# Fitting a minibinder to a cell wall hydrolase

A site that mixes aromatic rings with polar loops poses a double problem. The rings offer greasy surface to cover, while the loops carry groups that need new hydrogen-bond partners once water is displaced. Here the site belongs to a cell wall hydrolase from Bacillaceae, and the binder is an 81-residue helical miniprotein. Nothing was tested at the bench: the structures and every effect on binding are computed predictions.

Target sequence: MKESSSTDNRFIKEEEKKLLARLVQAEAKGEPFEGKVAVADVVLNRVEHEQFPDTVKDVIYQKNAFEPVQNGSINEQASNEAVQAVETALIDKEQNEEFLYFYNPETATSQWIFSREVVKKIGNHAFAI

Starting binder: QKLSKKELLKEMKDYIDENVDVSKVFKDPSEANFYAMVVAHLKSDDDEKYDEAIKFLLEILSKDPKYKEAYDYFKEAYAAQ

Here is the predicted structure of the unmutated complex.
Amino acid sequence: MKESSSTDNRFIKEEEKKLLARLVQAEAKGEPFEGKVAVADVVLNRVEHEQFPDTVKDVIYQKNAFEPVQNGSINEQASNEAVQAVETALIDKEQNEEFLYFYNPETATSQWIFSREVVKKIGNHAFAI
Amino acid sequence: QKLSKKELLKEMKDYIDENVDVSKVFKDPSEANFYAMVVAHLKSDDDEKYDEAIKFLLEILSKDPKYKEAYDYFKEAYAAQ
């Protein structure tokens, strides 16, 4: 039995951690480490949210939810930094602010996202509820 | 009898799922991650959340002239609410 200092990380299968790391690589390449962690947190926060799917896989593969799934970059190997970002997100999940969306404020055009509460800005990304 | 807001939202989502690559609608393709809000709002049983999602889907359809016919149809259906 694996000892854990918190209970929040035991629900993620190894294959789902790898999948999440590939998503982080595809969506947050070039972002600072904390920005990569926050992208992983978006997915994990959705898994915890009642109105979203219950698994990392189902959140990532929601129809139209992530460009890397549509364009195939989800299949490219993740960097070690993306892997470490996922591990970090799994450890400190309880300390994040439950943001569910991310966007680049310099390039975003959706009127919907501009009405959302931004709770964190890291690198090129804003993270919103 | 008119469609309810929930029924309209579901029809709009079904249309977009079949006909639109949402990641290609936005200049920044990562904005596709907002689309997951639509499914969450459908499950909420909250009329204001249906309005929010419908307006977002109209925004998606407004981004490219090839969706103009669908945009006009759904906008008129929503206005009839």

The binder's second helix runs past the target's Phe52, Tyr101, Phe102 and Trp112. The preceding loop meets target Asn64, and the third helix faces target Ser110 to Arg116. Substitutions are always in the binder, and each step is built on and compared with the best design so far.

## The aromatic patch and its borders

The first step puts phenylalanine in place of Ser30 and leucine in place of Phe56, and predicted affinity is far lower. Ser30 originally rests against target Phe102, and Phe56 against target Trp112. The variant has no reliable docked arrangement, so crowding by the new ring is only a guess.

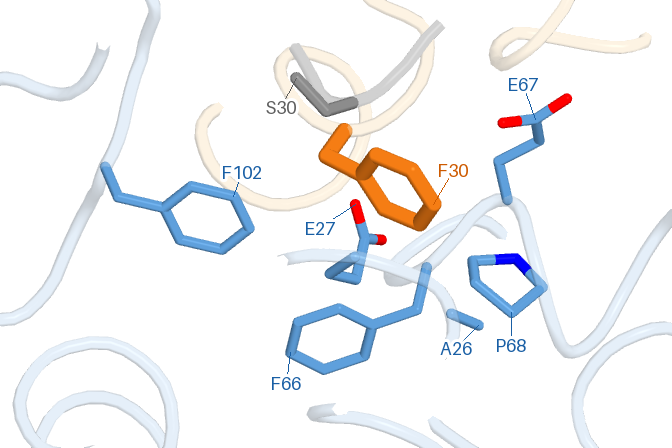
Phenylalanine in place of Ser30 near target Glu27 and Phe102, overlaid on the earlier pose, with the old side chain gray, the new one orange and target residues blue. Only one of the repeated predictions is pictured each time, with dashes for its possible hydrogen bonds; some don't hold up in repeat predictions, and the text doesn't count them.

With proline in place of Ala36 and arginine in place of Lys63, predicted binding improves. Alanine touches target Phe52, whereas proline also reaches Gln62 and Ala65. Binder Arg63 hydrogen-bonds to target Thr109, which the lysine only grazes. Proline often strains a helix, but its compact ring may fill space here. Either substitution could be responsible, and both are carried forward.

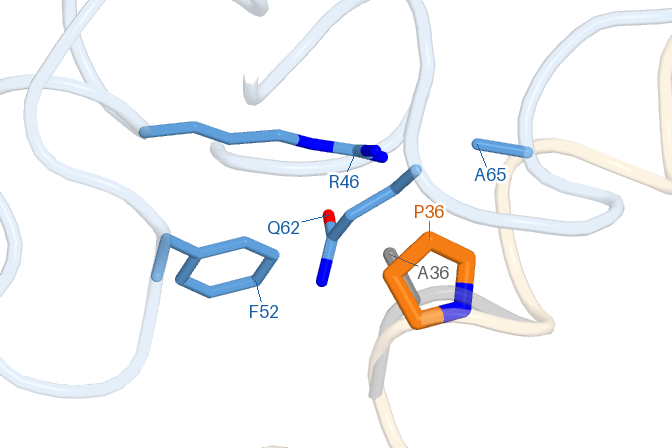
Proline in place of Ala36, with target Arg46, Phe52, Gln62 and Ala65.

For tyrosine in place of Glu31 and glycine in place of Phe34, the model reports severely impaired binding. Glutamate hydrogen-bonds to the backbone of target Thr109 and Ser110; tyrosine bonds only to Thr109. Glycine gives up nearly all of the phenyl ring's contact with target Tyr101, Tyr103, Ser110, Trp112 and Ile113, probably leaving a cavity and a floppier helix.

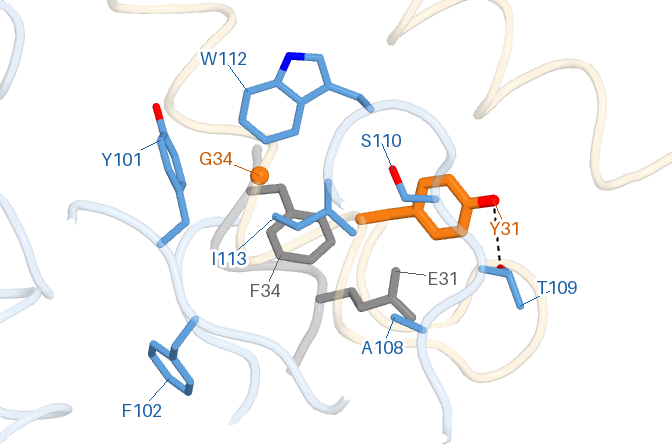
Tyrosine in place of Glu31 and glycine in place of Phe34, near target Tyr101, Thr109, Ser110 and Trp112.

## The loops around target Asn64 and Thr109

Phenylalanine in place of Tyr35, with serine in place of Glu59, pushes predicted binding sharply downward. The ring still lies against target Asn64, but binder Val20 and Val22 lose their backbone hydrogen bonds to that residue. The missing hydroxyl may help position this loop. Serine also trades glutamate's bonds to target Ser110 and Gln111 for one to Trp112.

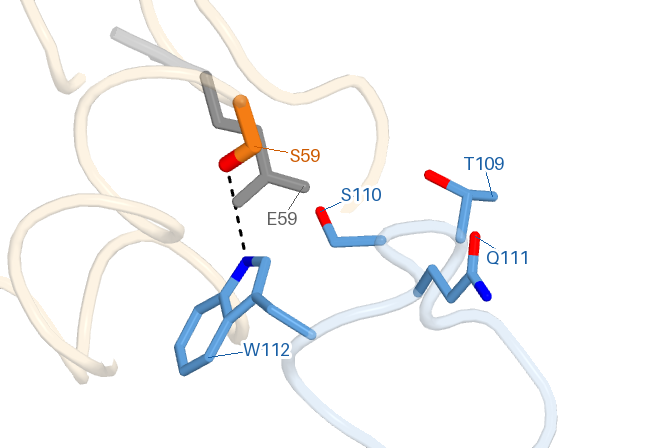
Serine in place of Glu59, with target Thr109, Ser110, Gln111 and Trp112.

The variant with leucine in place of Ile16 and valine in place of Phe56 has similar predicted affinity and is not kept. Position 16 hardly meets the target either way, and valine still reaches target Trp112, so an aromatic ring seems unnecessary at 56. Binder Glu59 loses its bond to target Ser110 without evident cost.

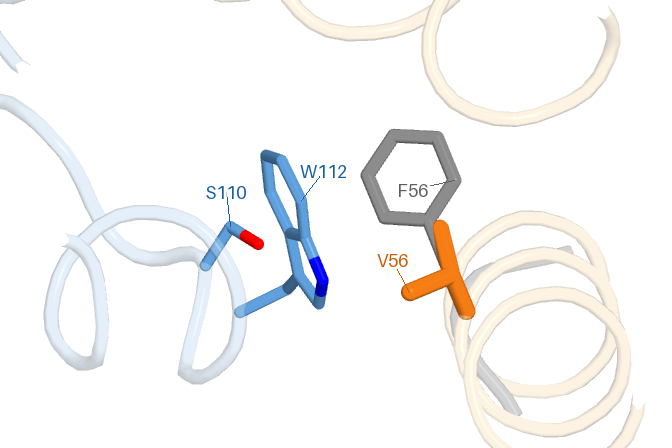
Valine in place of Phe56, with target Ser110 and Trp112.

Modelled binding with proline in place of Glu31 and serine in place of Ala32 worsens greatly. No dependable complex emerges, so new contacts cannot be read. Proline cannot supply glutamate's side-chain bonds to the target's Thr109 loop, and serine enlarges a residue lying just off target Asn64, Ala65 and Glu67.

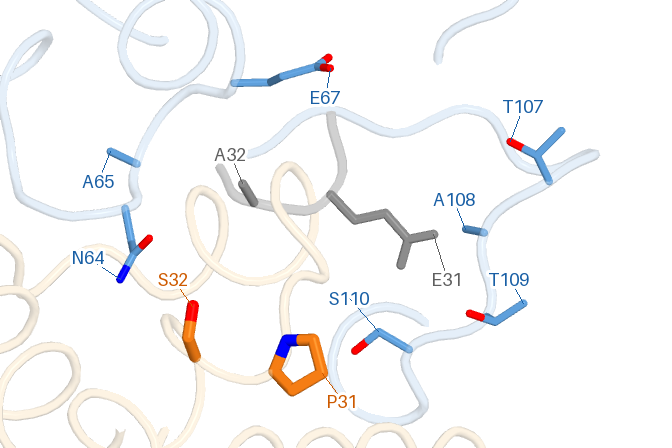
Proline in place of Glu31 and serine in place of Ala32, overlaid on the earlier pose near target Asn64, Ala65, Thr109 and Ser110.

Given threonine in place of Ala32 and tryptophan in place of Tyr35, the model predicts much weaker binding. Threonine gains a bond to the backbone of target Ala65, and tryptophan spreads from target Asn64 onto target Lys63. However, the binder shifts, and its Val20 and Val22 again release Asn64. The added bulk may displace more than it gains.

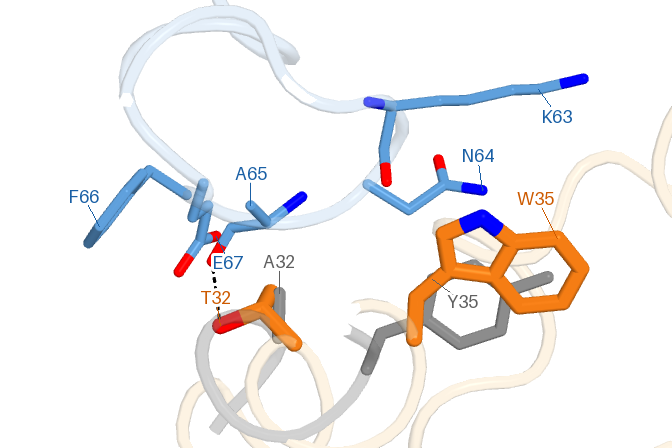
Threonine in place of Ala32 and tryptophan in place of Tyr35, beside target Lys63 through Glu67.

Glutamine in place of Glu31 and serine in place of Ala40 send predicted binding steeply down. Glutamine keeps the bond to target Thr109's backbone but loses the one to Ser110, while serine adds contact with target Phe52 alongside Gln51. A carboxylate can accept hydrogen bonds through both oxygens, which may explain why no replacement for Glu31 reproduces its hold.

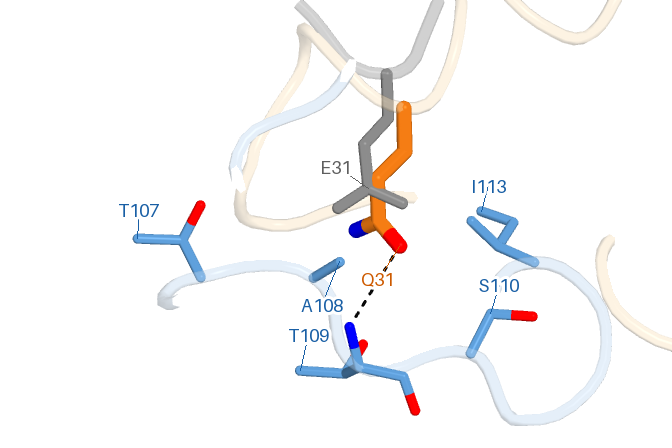
Glutamine in place of Glu31, with target Thr107 through Ser110 and Ile113.

With isoleucine in place of Val20 and histidine in place of Tyr35, computed affinity is much lower. Histidine stays against target Asn64 and bonds to the backbone of target Lys63, yet binder positions 20 and 22 lose their bonds to Asn64. That loss accompanies every replacement of Tyr35, suggesting that tyrosine supports the loop.

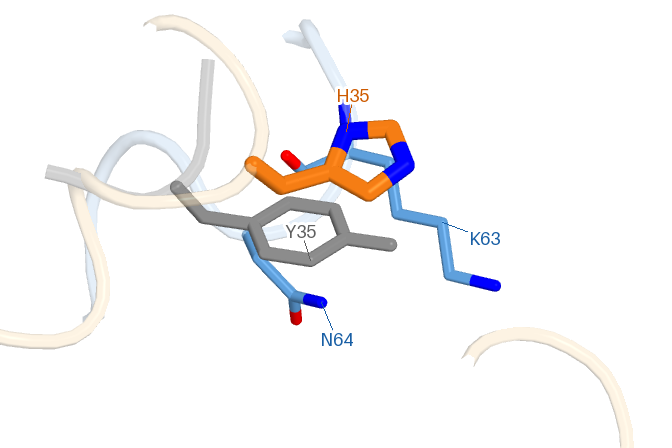
Histidine in place of Tyr35, with target Lys63 and Asn64.

## The second helix and its neighbours

Predicted binding with leucine in place of Phe34 and lysine in place of Arg63 improves. Leucine covers less than the ring, keeping target Tyr101 and Ile113, and the restored lysine retains a bond to target Thr109. Binder Ser30 gains a bond to target Glu27, while binder Phe56 moves from Trp112 to Ser110. Unlike glycine, leucine preserves a hydrophobic anchor, and it may let the helix settle better, though the contacts do not establish this. Both substitutions are carried forward.

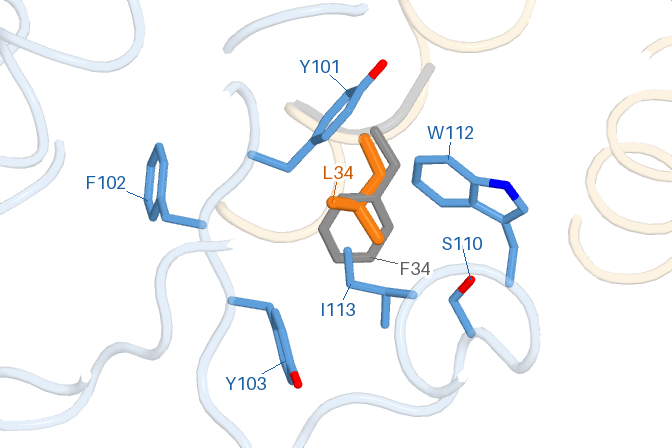
Leucine in place of Phe34, with target Tyr101, Phe102, Tyr103, Ser110, Trp112 and Ile113.

For methionine in place of Pro29 and lysine in place of Ser30, the model indicates heavily impaired binding. Methionine keeps proline's contact with target Glu67, and lysine forms a salt bridge with target Glu27. But binder Asn33 loses a bond to target Arg46, and the loop bonds to target Asn64 disappear. As with phenylalanine, a large residue at 30 may unseat the helix.

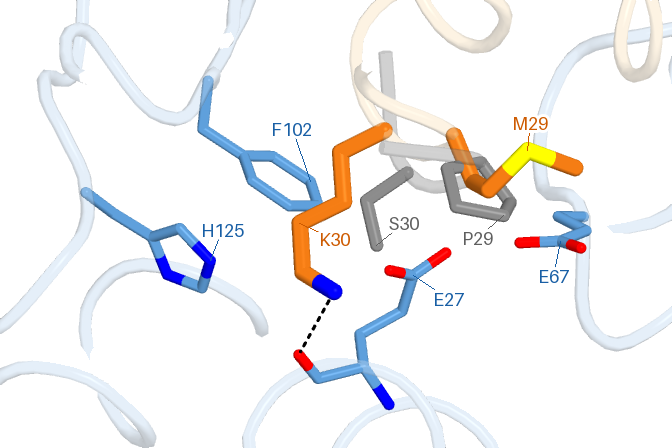
Methionine in place of Pro29 and lysine in place of Ser30, with target Glu27, Glu67, Phe102 and His125.

## Around target Gln62 and Trp112

Threonine in place of Val39 and arginine in place of Glu52 leave predicted binding about where it is, and neither is kept. Position 39 still only brushes target Gln62. Arginine stays against target Trp112 but loses the hydrogen bond to it, and replaces the salt bridge to target Arg116 with like charges. That bridge apparently contributes little, perhaps because water screens it.

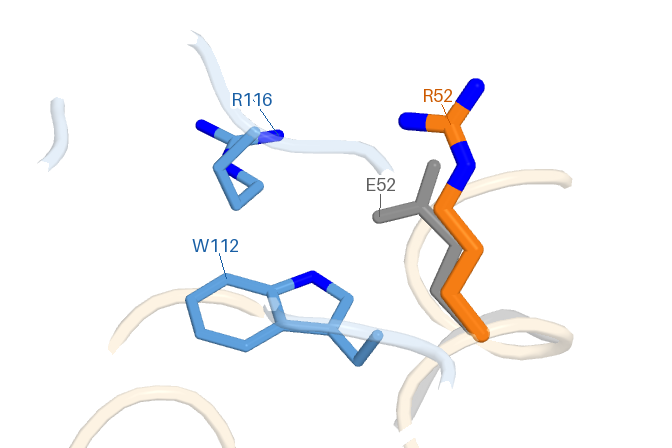
Arginine in place of Glu52, with target Trp112 and Arg116.

The variant with valine in place of Phe26 and lysine in place of Val39 has far lower predicted affinity. Both original residues only skim the target, at Thr109 and Gln62 respectively, and the replacements add nothing. Binder Ser30 loses its bond to target Glu27, but the contacts do not account for so large a drop.

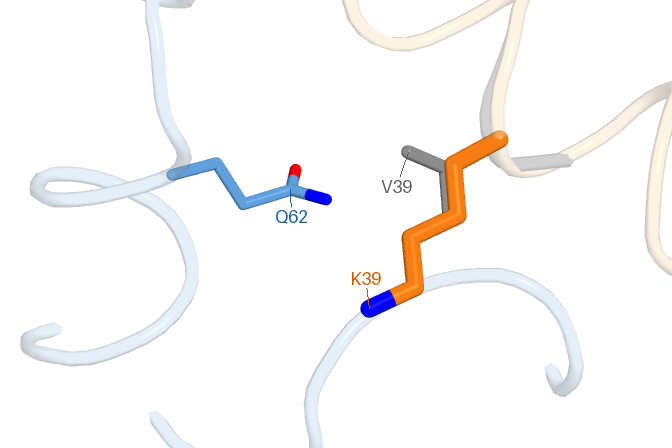
Lysine in place of Val39, beside target Gln62.

Computed binding with tyrosine in place of Ala40 and leucine in place of His41 worsens. Alanine sits against target Phe52, whereas tyrosine meets His49 and Gln51 instead. Leucine largely gives up histidine's contact with target Trp112. Weaker contact with both aromatic residues is a plausible cause.

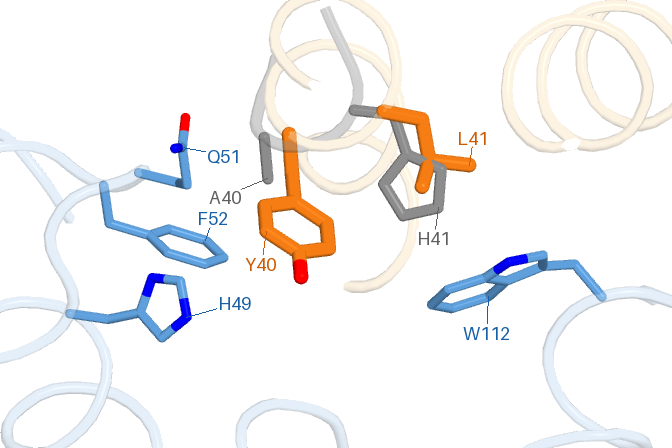
Tyrosine in place of Ala40 and leucine in place of His41, with target His49, Gln51, Phe52 and Trp112.

## The polar network and its flanks

For glycine in place of Asp28 and glutamine in place of Asn33, the model gives greatly impaired binding. No trustworthy pose remains. Asp28 is marginal to the interface, but Asn33 hydrogen-bonds to target Arg46 and the backbones of Ala65 and Phe102. One extra methylene could spoil that geometry, although glycine may also loosen the approach to the helix.

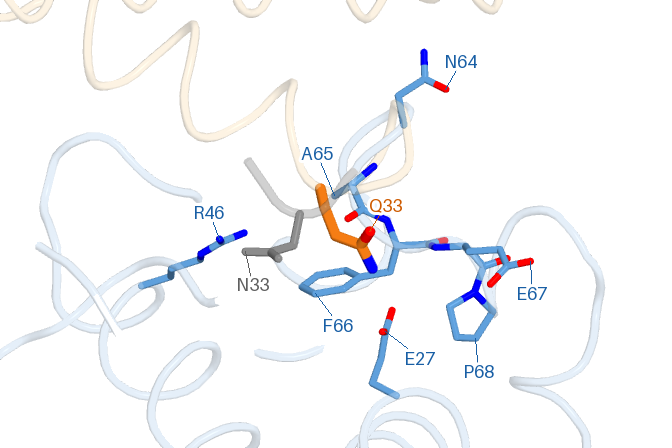
Glutamine in place of Asn33, overlaid on the earlier pose near target Arg46, Ala65 and Phe66.

Alanine in place of Val22, with glutamine in place of Phe56, pushes predicted binding downward. Alanine preserves valine's contact and backbone bond with target Asn64, and glutamine hydrogen-bonds to target Ser110, which the ring merely touches. The contacts explain little, but both substitutions remove hydrophobic bulk that may steady the binder.

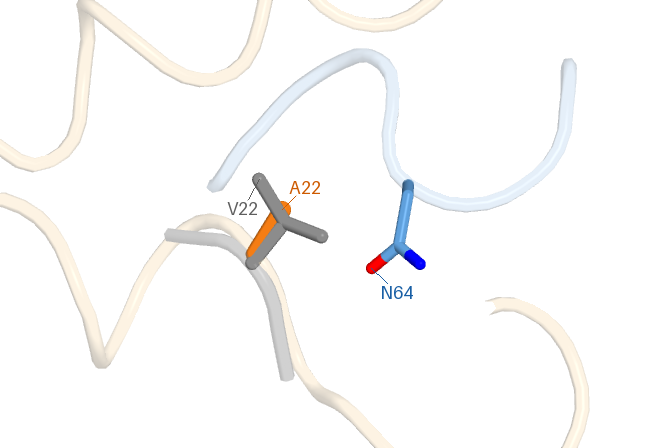
Alanine in place of Val22, beside target Asn64.

With alanine in place of Met37 and arginine in place of His41, predicted affinity is far lower. Methionine spans target Tyr101 and Trp112; alanine touches Tyr101 and Phe52 but cannot reach the tryptophan. Arginine keeps histidine's contact with Trp112 while bringing positive charge near target Arg116, and binder Glu52 loses hold of Trp112. Poorer filling and repulsion may both contribute.

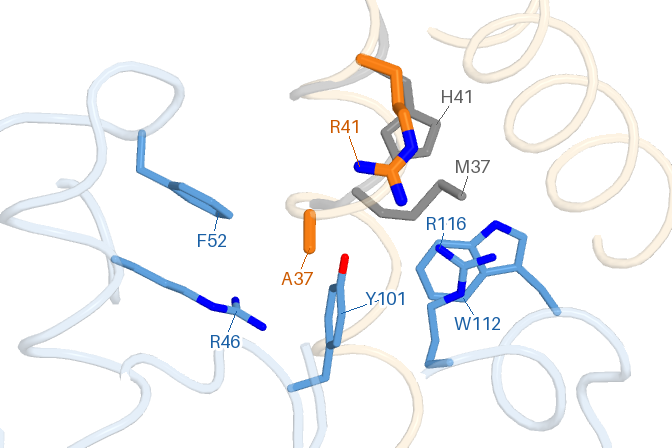
Alanine in place of Met37 and arginine in place of His41, with target Arg46, Phe52, Tyr101, Trp112 and Arg116.

## What the target wants

The best design overall differs from the start only by leucine in place of Phe34 and proline in place of Ala36. Its interface is confidently modelled, and its predicted binding is far better than the starting design's.

Final binder: QKLSKKELLKEMKDYIDENVDVSKVFKDPSEANLYPMVVAHLKSDDDEKYDEAIKFLLEILSKDPKYKEAYDYFKEAYAAQ

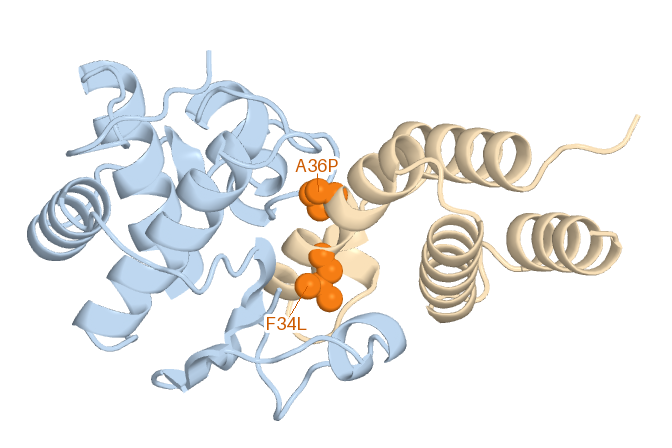
The final complex, with the target pale blue, the binder pale orange and the side chains that differ from the start as orange spheres.

Because substitutions come in pairs, individual preferences remain inferences. The predictions favor a second helix with medium hydrophobic residues, Leu34 and Met37, against the target's Tyr101, Ile113 and Trp112, with His41 also beside the tryptophan. They favor compact residues where the helix runs close: Ser30 by target Phe102, Pro36 by Gln62 and Ala65, and Ala40 by Phe52.

The preferred polar anchors are binder Glu31 for the target's Thr109 and Ser110 backbone, Asn33 for target Arg46 and nearby backbone, and Tyr35 with the Val20 and Val22 backbone for target Asn64. Binder positions 16 and 52 appear more forgiving, and 56 tolerates valine. The predictions argue against enlarging positions 30 or 32, hollowing out 34 or 37, or gaining a new contact at the expense of these hydrogen bonds.